Practice Problems: A Minibinder for a Bacteroidota Restriction Endonuclease

The target is a restriction endonuclease from Bacteroidota; the sequence shown may be one domain of it.

Target sequence: MSKIKTIEKLGKNIITSFKKDYNSPKDSNRKYNYQKCLTEKLDEYEEPFTQETINEIVLWKINRYVKIDDEILILLNKIKDTDTEFNKELTREILTKLLKTKGVRIALASTILRFKNPNIYQIIDQRVYRFTHPNGEKFKHTEDAEKTISTYFDYLKRLKEICNEFEIPFAESDRILYLMDKEFNKDYKLK

Starting binder, a minibinder of 65 residues: QFTKEQYQRVAELREQAQRDGLSGNEFIRSLTPEELEVLNSFPPLPDDDYGYYGFDLEAFLELLQ

The predicted pose of the binder on its target:
Amino acid sequence: MSKIKTIEKLGKNIITSFKKDYNSPKDSNRKYNYQKCLTEKLDEYEEPFTQETINEIVLWKINRYVKIDDEILILLNKIKDTDTEFNKELTREILTKLLKTKGVRIALASTILRFKNPNIYQIIDQRVYRFTHPNGEKFKHTEDAEKTISTYFDYLKRLKEICNEFEIPFAESDRILYLMDKEFNKDYKLK
Amino acid sequence: QFTKEQYQRVAELREQAQRDGLSGNEFIRSLTPEELEVLNSFPPLPDDDYGYYGFDLEAFLELLQ
């Protein structure tokens, strides 16, 4: 039975109040400060991704090193930062190959996609997932890549619905919702 | 596997790289192959590798008894 306070349980008034203070200098708990300089560098990066780009993203997310195949870089670079439509088949091909790469699970794979185009892709994590789902449930880890990809696609669809309903900018939704879950569910650690 | 001292060394190299203003790529290139393997052996925090979580070196090193 879930004690998680979800975005639907909190309601629009609380969410509007939180958004008003987001990145305000008055409230450090509502400011997104994670690796500020590197985050800004990655947010502003508009060139094709290279292994060097991947190195920075992997260090940003998990403090590791992951080598990805040039074939994956070629596929990633078919995504443009100006794209507005979700390309399901390209994304499935990218994720299938990424999930076979040593050291890459869906959280890191979604992070790579998110930095490529945050208007289409957002980071999946357990905090945002539980905060945006009716019963505060966690998504389940599986070795089945097709199931994992389906979970991520369903997550993106759910996230877009939530962002439309609560007037959250989709391109920043992973950061805003993460901070909301941290504040409103601080007594319920992920384990 | 790797010792506490090996993990401490790689953590110190990362902190030094940050103090010296090295990019992430300059840091990666500065590691020996063994140091790179040590870096990749740092566990993520439980349930945190899907999110926006930092690495807690002190908590990890205390588990290496």

No laboratory affinity measurements support the verdicts below; structures and outcomes alike are computed predictions.

Problem: Trial 1 puts glutamate in place of Asp47, in a binder loop. The starting binder is the current lead. Does the longer acid matter?

Solution: The substitution is predicted to leave binding about the same, so the current lead stands. Asp47 only grazes the target's Leu190, and Glu47 does no more. The pose shifts, and binder Asp48 gains a salt bridge with the target's Arg127, yet the prediction does not rise. Probably the swap matters little because it keeps the charge at a position with little contact.

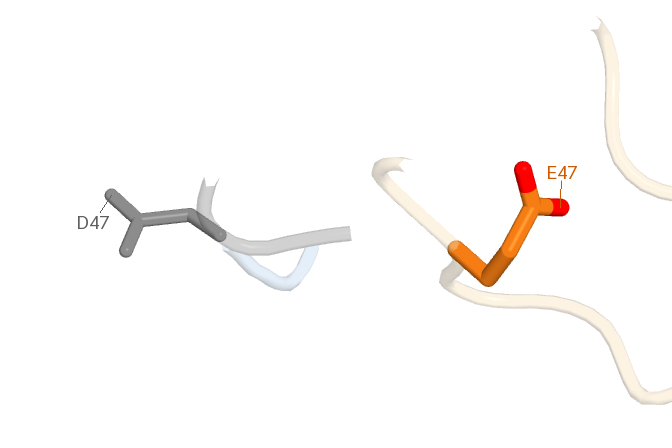
Close-up of glutamate (orange) in place of Asp47 (gray), with the old binder laid onto the new pose and no target residue (blue) near enough to be drawn. In every panel, a dashed line is a polar contact in that particular model; some don't hold up in repeat predictions, and the text doesn't count them.

Problem: Trial 2 makes three substitutions: tyrosine in place of Asn25 in helix 2, valine in place of Leu36 in helix 3, and proline in place of Asp47. What happens to the current lead?

Solution: Together they are predicted to impair binding badly, and none is kept. Asn25 had hydrogen-bonded to the backbone of the target's Glu52 and to Asn55 and Glu56, while Leu36 rested against the target's Tyr65. The variant has no reliably predicted pose, so its new contacts cannot be read. Bulky tyrosine may fit poorly where small, polar asparagine sat, but the trial cannot separate the three.

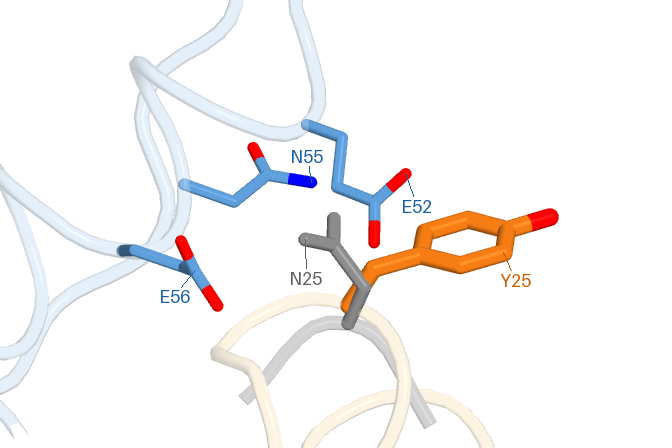
Close-up of tyrosine in place of Asn25, with the target's Glu52, Asn55 and Glu56.

Problem: Trial 3 puts glutamine in place of Tyr50, in a loop. Can the binder do without this aromatic ring?

Solution: It seems so: the substitution is predicted to leave binding about the same, and the current lead keeps Tyr50. Tyr50 hydrogen-bonds to the target's Arg105 and lies against Arg105, Ala107 and His141. After a shift in pose, Gln50 instead hydrogen-bonds to the target's Tyr32 and touches Tyr34 and Tyr178. One set of contacts appears to stand in for the other.

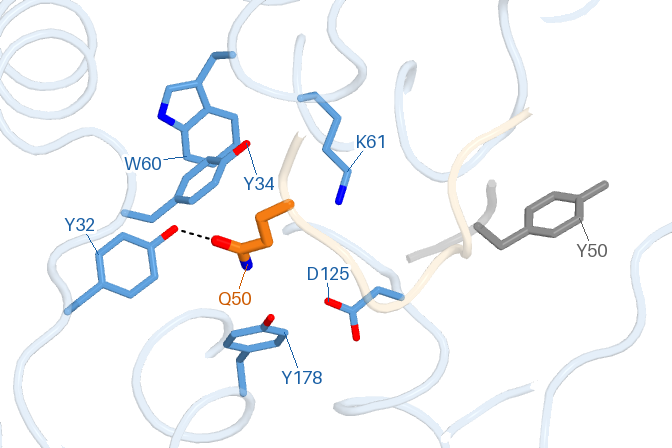
Close-up of glutamine in place of Tyr50, with the old binder laid onto the new pose and target residues including Tyr32, Tyr34 and Tyr178.

Problem: Trial 4 combines glutamate in place of Arg14 in helix 1, arginine in place of Asn25 in helix 2, and serine in place of Asp49 in a loop. The target has acidic residues near position 25. Does the set help?

Solution: No; the set is predicted to impair binding by a large margin, and the current lead is unchanged. Arg14 had hydrogen-bonded to the target's Asn63, and Asn25 had its bonds to Glu52, Asn55 and Glu56; Asp49 had no lasting contact. No dependable pose is predicted for the variant. Arginine's size may outweigh its favorable charge at position 25, though the blame cannot be assigned.

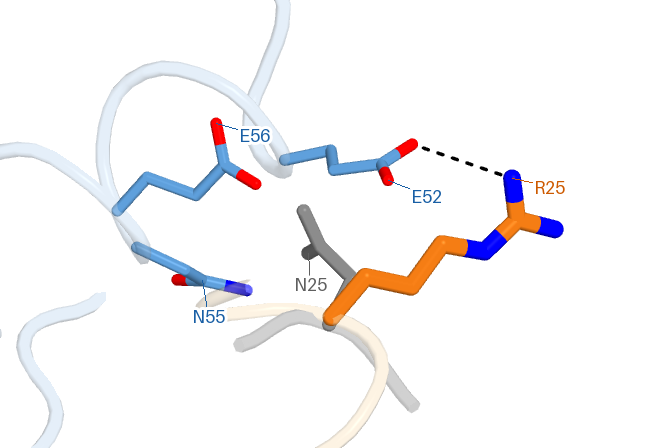
Close-up of arginine in place of Asn25, with the target's Glu52, Asn55 and Glu56.

Problem: Trial 5 puts leucine in place of Phe27, in helix 2. Both are hydrophobic. Are they interchangeable?

Solution: Not here: this single substitution is predicted to impair binding greatly, so Phe27 stays. Phe27 lies against the target's Leu59, and Leu27 makes no lasting contact. The pose also shifts, and binder Arg29 loses its salt bridge with the target's Glu52, while new contacts by Asn25, Ile28 and Leu39 do not make up the difference. Leucine's smaller, non-aromatic side chain may be part of the reason.

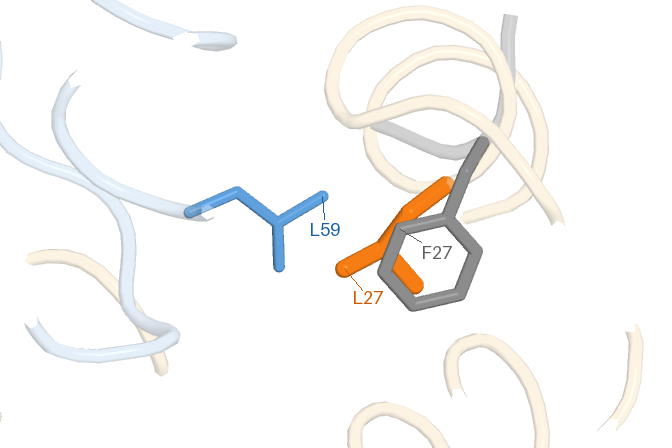
Close-up of leucine in place of Phe27, with the target's Leu59.

Problem: Trial 6 changes three hydrophobic residues: valine in place of Ile28 in helix 2, and tryptophan in place of Leu36 and glutamate in place of Leu39 in helix 3. How does the current lead respond?

Solution: The set is predicted to impair binding severely, and it is dropped. Ile28 had rested on the target's Leu59 and Tyr65, Leu36 on Tyr65, and Leu39 on Arg64. The variant's pose is too uncertain to show what replaces them. Putting a charge at position 39 probably costs hydrophobic contact, but the trial does not isolate it.

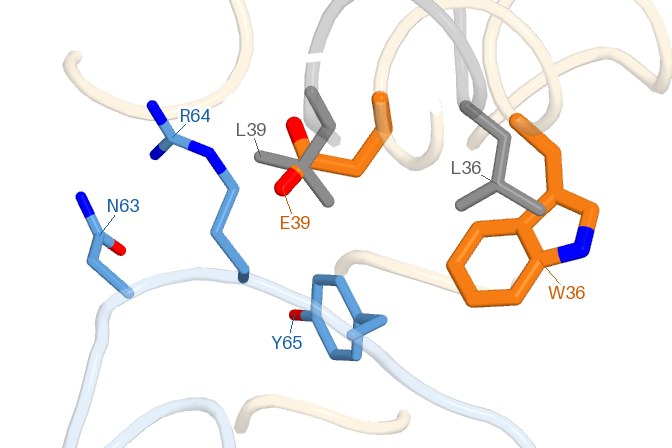
Close-up of glutamate in place of Leu39 and tryptophan in place of Leu36, with the target's Asn63, Arg64 and Tyr65.

Problem: Trial 7 brings glutamine in place of Arg14 in helix 1, phenylalanine in place of Gly24 in helix 2, and glutamate in place of Tyr52 in a loop. Do the new side chains earn their place?

Solution: The three are predicted to impair binding heavily, so the current lead remains. Some gains are visible: Phe24 covers the target's Asn55 and Leu59, and the binder's Glu52 forms a salt bridge with the target's Arg127. Against them, Arg14's hydrogen bond to Asn63, Gly24's backbone hydrogen bond to Glu56 and Tyr52's contact with Tyr34 all go. Phe27 and Ile28 also leave Leu59. Bulk at position 24 may disturb the helix's fit, but that is only a guess among three changes.

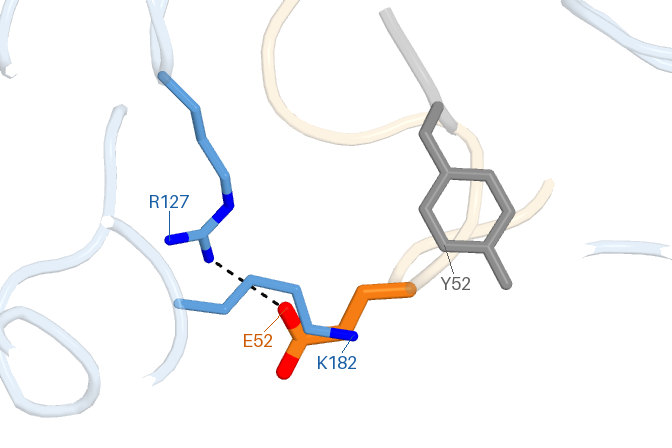
Close-up of glutamate in place of Tyr52, with the old binder laid onto the new pose and the target's Arg127 and Lys182.

Problem: Trial 8 puts aspartate in place of Ser41, in helix 3. What might a negative charge do here?

Solution: The substitution is predicted to improve binding, and it is carried forward in a new current lead. Ser41 had no lasting contact, whereas Asp41 forms a salt bridge with the target's Lys102, a natural pairing of opposite charges that likely helps. The pose shifts too: Leu39 now reaches Tyr65 and Phe42 reaches Arg64. Phe27 loses its contact with Leu59, so that contact alone cannot account for trial 5.

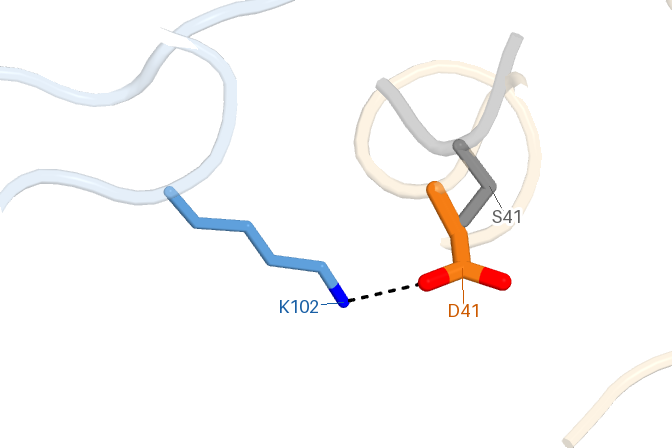
Close-up of aspartate in place of Ser41, with the old binder laid onto the new pose and the target's Lys102.

Problem: Trial 9 starts from that lead and puts arginine in place of Asn25, glutamine in place of Asp41, and serine in place of Pro46 in a loop. Does the design tolerate them?

Solution: The combination is predicted to impair binding strongly, and Asn25, Asp41 and Pro46 all stay. Asn25 had bonded to the target's Glu52, Asn55 and Glu56, Asp41 had paired with Lys102, and Pro46 had touched Lys191. No trustworthy pose emerges. Neutral glutamine cannot form Asp41's salt bridge, which may contribute, but the three effects remain tangled.

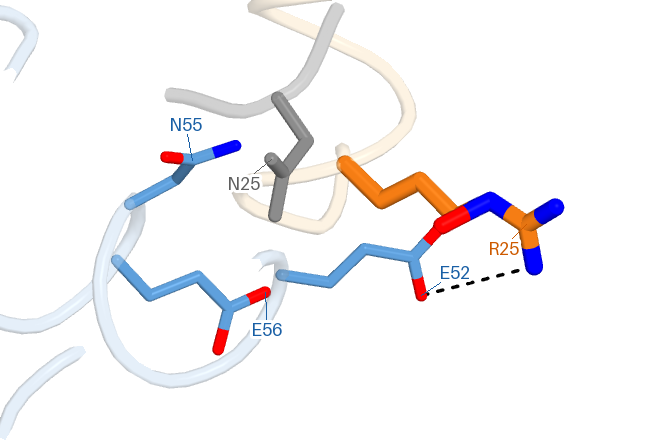
Close-up of arginine in place of Asn25, with the target's Glu52, Asn55 and Glu56.

Problem: Trial 10 puts glutamate in place of Pro44 and of Asp47, both in loops, and proline in place of Leu57 in helix 4. Is added charge enough to raise the prediction?

Solution: Not in this set, which is predicted to leave binding about the same; the current lead is kept. Glu44 does gain a salt bridge with the target's Arg105, where Pro44 made only faint contact. Glu47 adds light touches, and position 57 has no lasting contact before or after. The contacts do not explain why the new salt bridge brings no benefit.

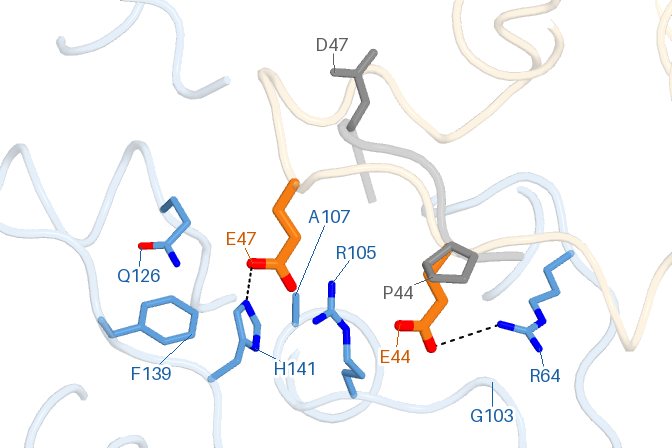
Close-up of glutamate in place of Asp47 and of Pro44, with target residues including Arg64, Arg105, Gln126 and His141.

Problem: Trial 11 combines asparagine in place of Gly24 and valine in place of Ile28, both in helix 2, with glutamate in place of Pro44. What is the joint effect?

Solution: The trio is predicted to improve binding, and all three substitutions join the current lead. Asn24 hydrogen-bonds to the target's Glu56 and covers Leu59, which Gly24 had only brushed. Val28 keeps Asn55 and Tyr65 but gives up Leu59, and Glu44 pairs with Arg105. In the shifted pose, Asp48 and Asp49 form salt bridges with the target's Arg127 and Lys182. Asparagine's polar side chain plausibly helps, but credit belongs to the set.

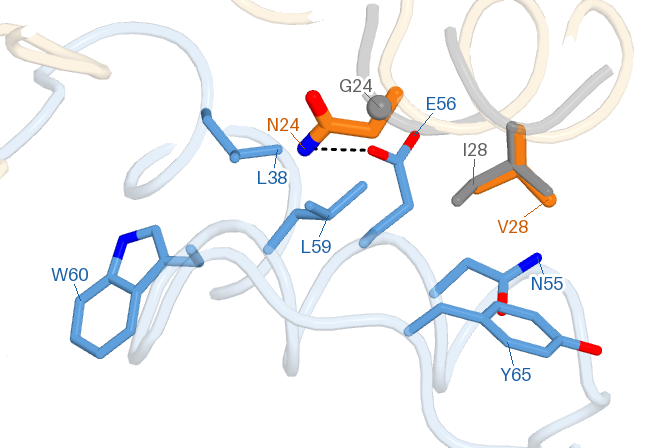
Close-up of valine in place of Ile28 and asparagine in place of Gly24, with target residues including Asn55, Glu56, Leu59 and Tyr65.

Problem: Trial 12 puts proline in place of Phe2 in a loop, serine in place of Asn25 in helix 2, and alanine in place of Asn40 in helix 3. Can smaller side chains serve at positions 25 and 40?

Solution: They can: the set is predicted to improve binding, and it is carried forward whole. Ser25 gives up Asn25's bonds to the target's Glu52 backbone and Asn55, but hydrogen-bonds to Glu56 through both its side chain and its backbone. Ala40 loses a hydrogen bond to the backbone of Tyr65 yet rests against that residue. Ser23 also gains a bond to Glu56. Position 2 has no lasting contact either way. Serine's small size may suit this spot, though the trial does not isolate it.

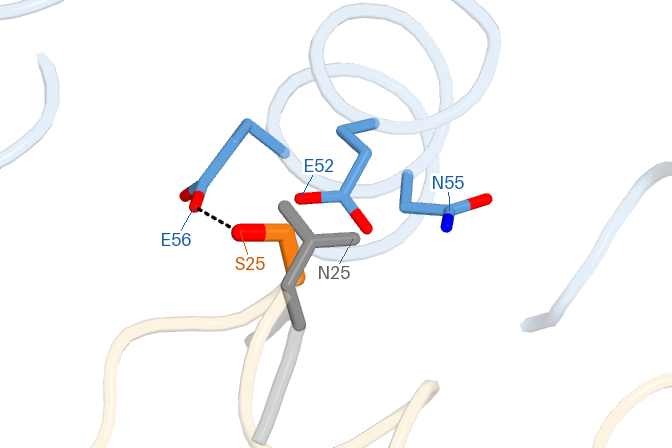
Close-up of serine in place of Asn25, with the target's Glu52, Asn55 and Glu56.

Problem: Trial 13 puts valine in place of Leu45, in a loop. Does trimming this side chain matter?

Solution: The substitution is predicted to leave binding about the same, and Leu45 remains. Leu45 touches the target's Ile62 and Asn63; the smaller Val45 keeps only Ile62. Asp48's contact with Arg127 and Asp49's hydrogen bond to Tyr178 also fade. The hydrophobic contact that survives may be enough.

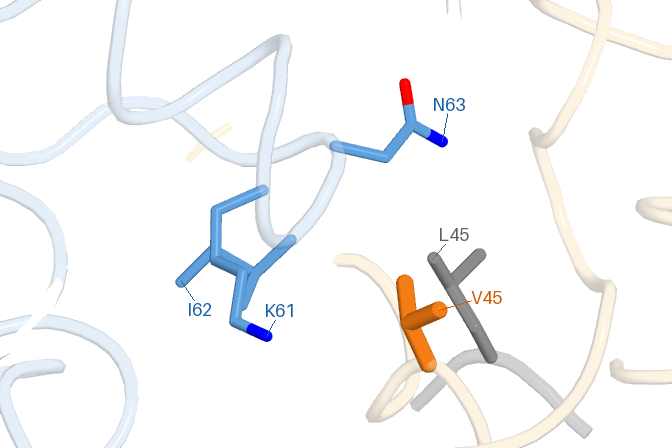
Close-up of valine in place of Leu45, with the target's Lys61, Ile62 and Asn63.

Problem: Trial 14 puts proline in place of Glu44, reversing one earlier substitution. Is the acid needed?

Solution: Apparently not: binding is predicted to stay about the same, and the current lead retains Glu44. By this stage Glu44 makes only slight contact with the target's Arg64 and Arg105, and Pro44 only slight contact with Arg64. With so little at stake, a small effect is unsurprising.

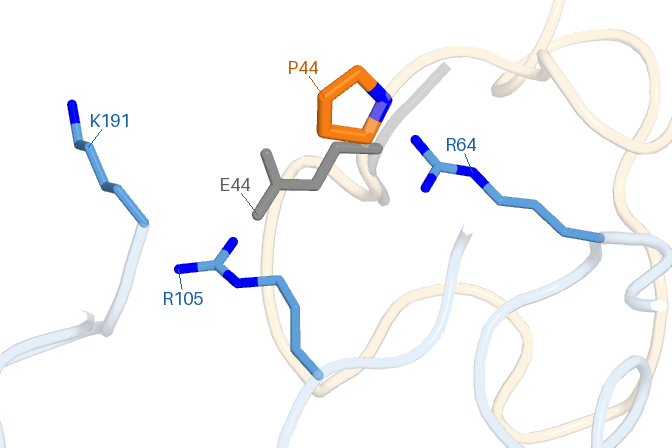
Close-up of proline in place of Glu44, with the target's Arg64, Arg105 and Lys191.

Problem: Trial 15 puts histidine in place of Ser23 in a loop, phenylalanine in place of Val28 in helix 2, and isoleucine in place of Asp48 in a loop. Does more bulk help?

Solution: The set is predicted to impair binding by a wide margin, and it is rejected. Phe28 does regain the target's Leu59, and Asp49 picks up a salt bridge with Arg127. But His23 loses Ser23's hydrogen bond to Glu56, Ile48 loses Asp48's salt bridge with Arg127, and backbone bonds from Asn24 and Ser25 to Glu56 vanish. Uncharged isoleucine cannot pair with arginine, a likely but unisolated cost.

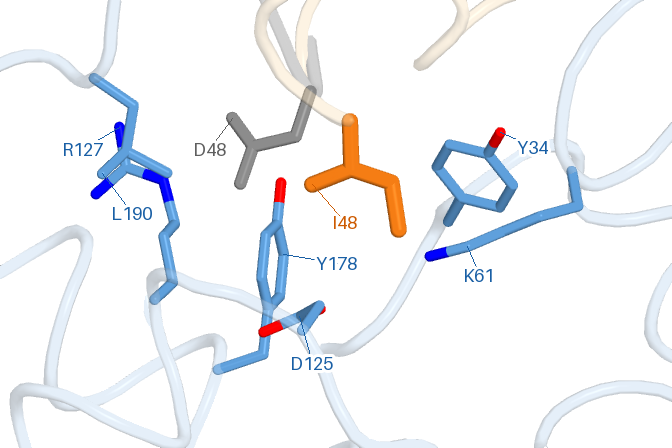
Close-up of isoleucine in place of Asp48, with target residues including Tyr34, Arg127, Tyr178 and Leu190.

Problem: Trial 16 changes three loop residues: tryptophan in place of Pro43, serine in place of Gly51, and leucine in place of Tyr52. Can this stretch be rebuilt?

Solution: Not this way; the set is predicted to impair binding drastically, and the current lead stands. Gly51 had made a backbone hydrogen bond to the target's Gln35. Tyr52 had touched Asn33 and Tyr34, with hydrogen bonds to the backbones of Asn33 and Gln35. The new pose is not predicted with confidence. Leucine lacks tyrosine's polar group and ring, a possible factor among the three.

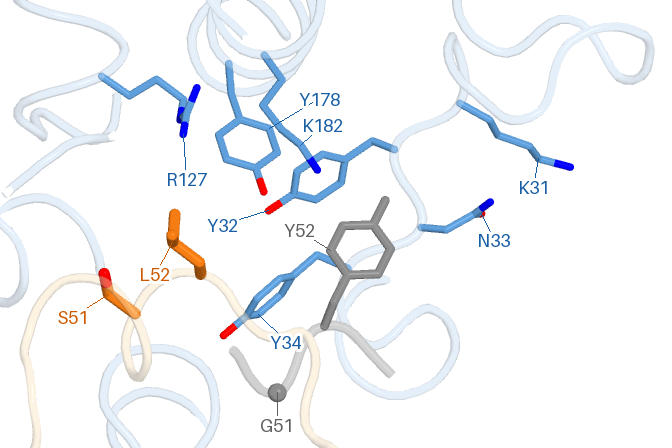
Close-up of leucine in place of Tyr52 and serine in place of Gly51, laid onto the earlier design's pose, with target residues including Asn33, Tyr34 and Gln35's neighbor region.

Problem: Trial 17 puts glutamine in place of Arg29, in helix 2. What is the charge worth?

Solution: Little, it seems: the substitution is predicted to leave binding about the same, so Arg29 stays. Arg29's salt bridge with the target's Glu52 becomes a hydrogen bond from Gln29 to the same residue. Ser25 trades its side-chain bond to Glu56 for one to Asn55. Glutamine's polar group probably makes up for the lost charge.

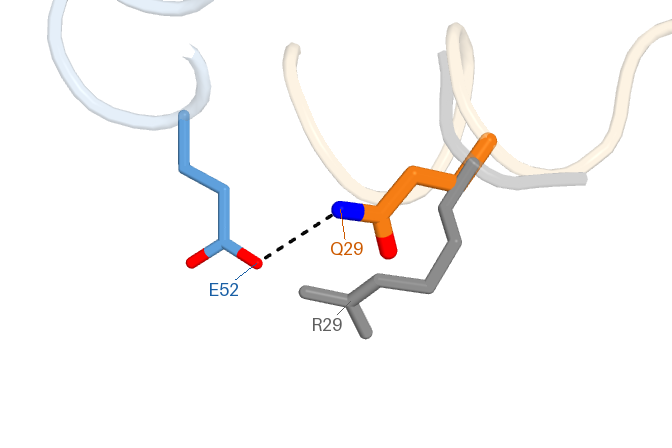
Close-up of glutamine in place of Arg29, with the target's Glu52.

The best design overall is the lead from trial 12, predicted to bind far better than the starting binder. It carries proline at 2, asparagine at 24, serine at 25, valine at 28, alanine at 40, aspartate at 41 and glutamate at 44.

Final binder sequence: QPTKEQYQRVAELREQAQRDGLSNSEFVRSLTPEELEVLADFPELPDDDYGYYGFDLEAFLELLQ

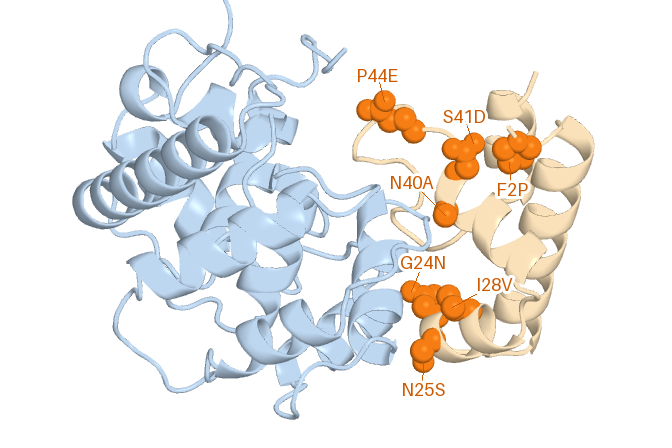
The whole final complex, with the target in pale blue, the binder in pale orange and the side chains that differ from the start as orange spheres.

What does this target want from a binder? The predictions favor small, polar residues at positions 23 to 25, facing the target's Glu52, Asn55 and Glu56. Asparagine at 24 and serine at 25 arrived in improving sets; tyrosine or arginine at 25, and phenylalanine at 24, appeared only in sets that did badly. Position 29 needs a polar partner for Glu52, charged or not.

Around Leu59, Arg64 and Tyr65, they favor modest hydrophobic side chains: valine at 28, leucine at 36 and 39, alanine at 40. Phe27 is worth keeping, since leucine there did badly on its own, although the final interface shows no lasting contact for it.

In the loops, acids at 48 and 49 suit the target's Arg127 and Lys182, and Tyr52 suits Asn33, Tyr34 and Gln35. Aspartate at 41 helped on its own, though its contact with Lys102 does not last into the final interface. Positions 44, 45, 47 and 50 look forgiving. What to avoid is bulk beside Glu56 and the loss of several contacts at once, with the caution that most of the poor outcomes came from combined substitutions.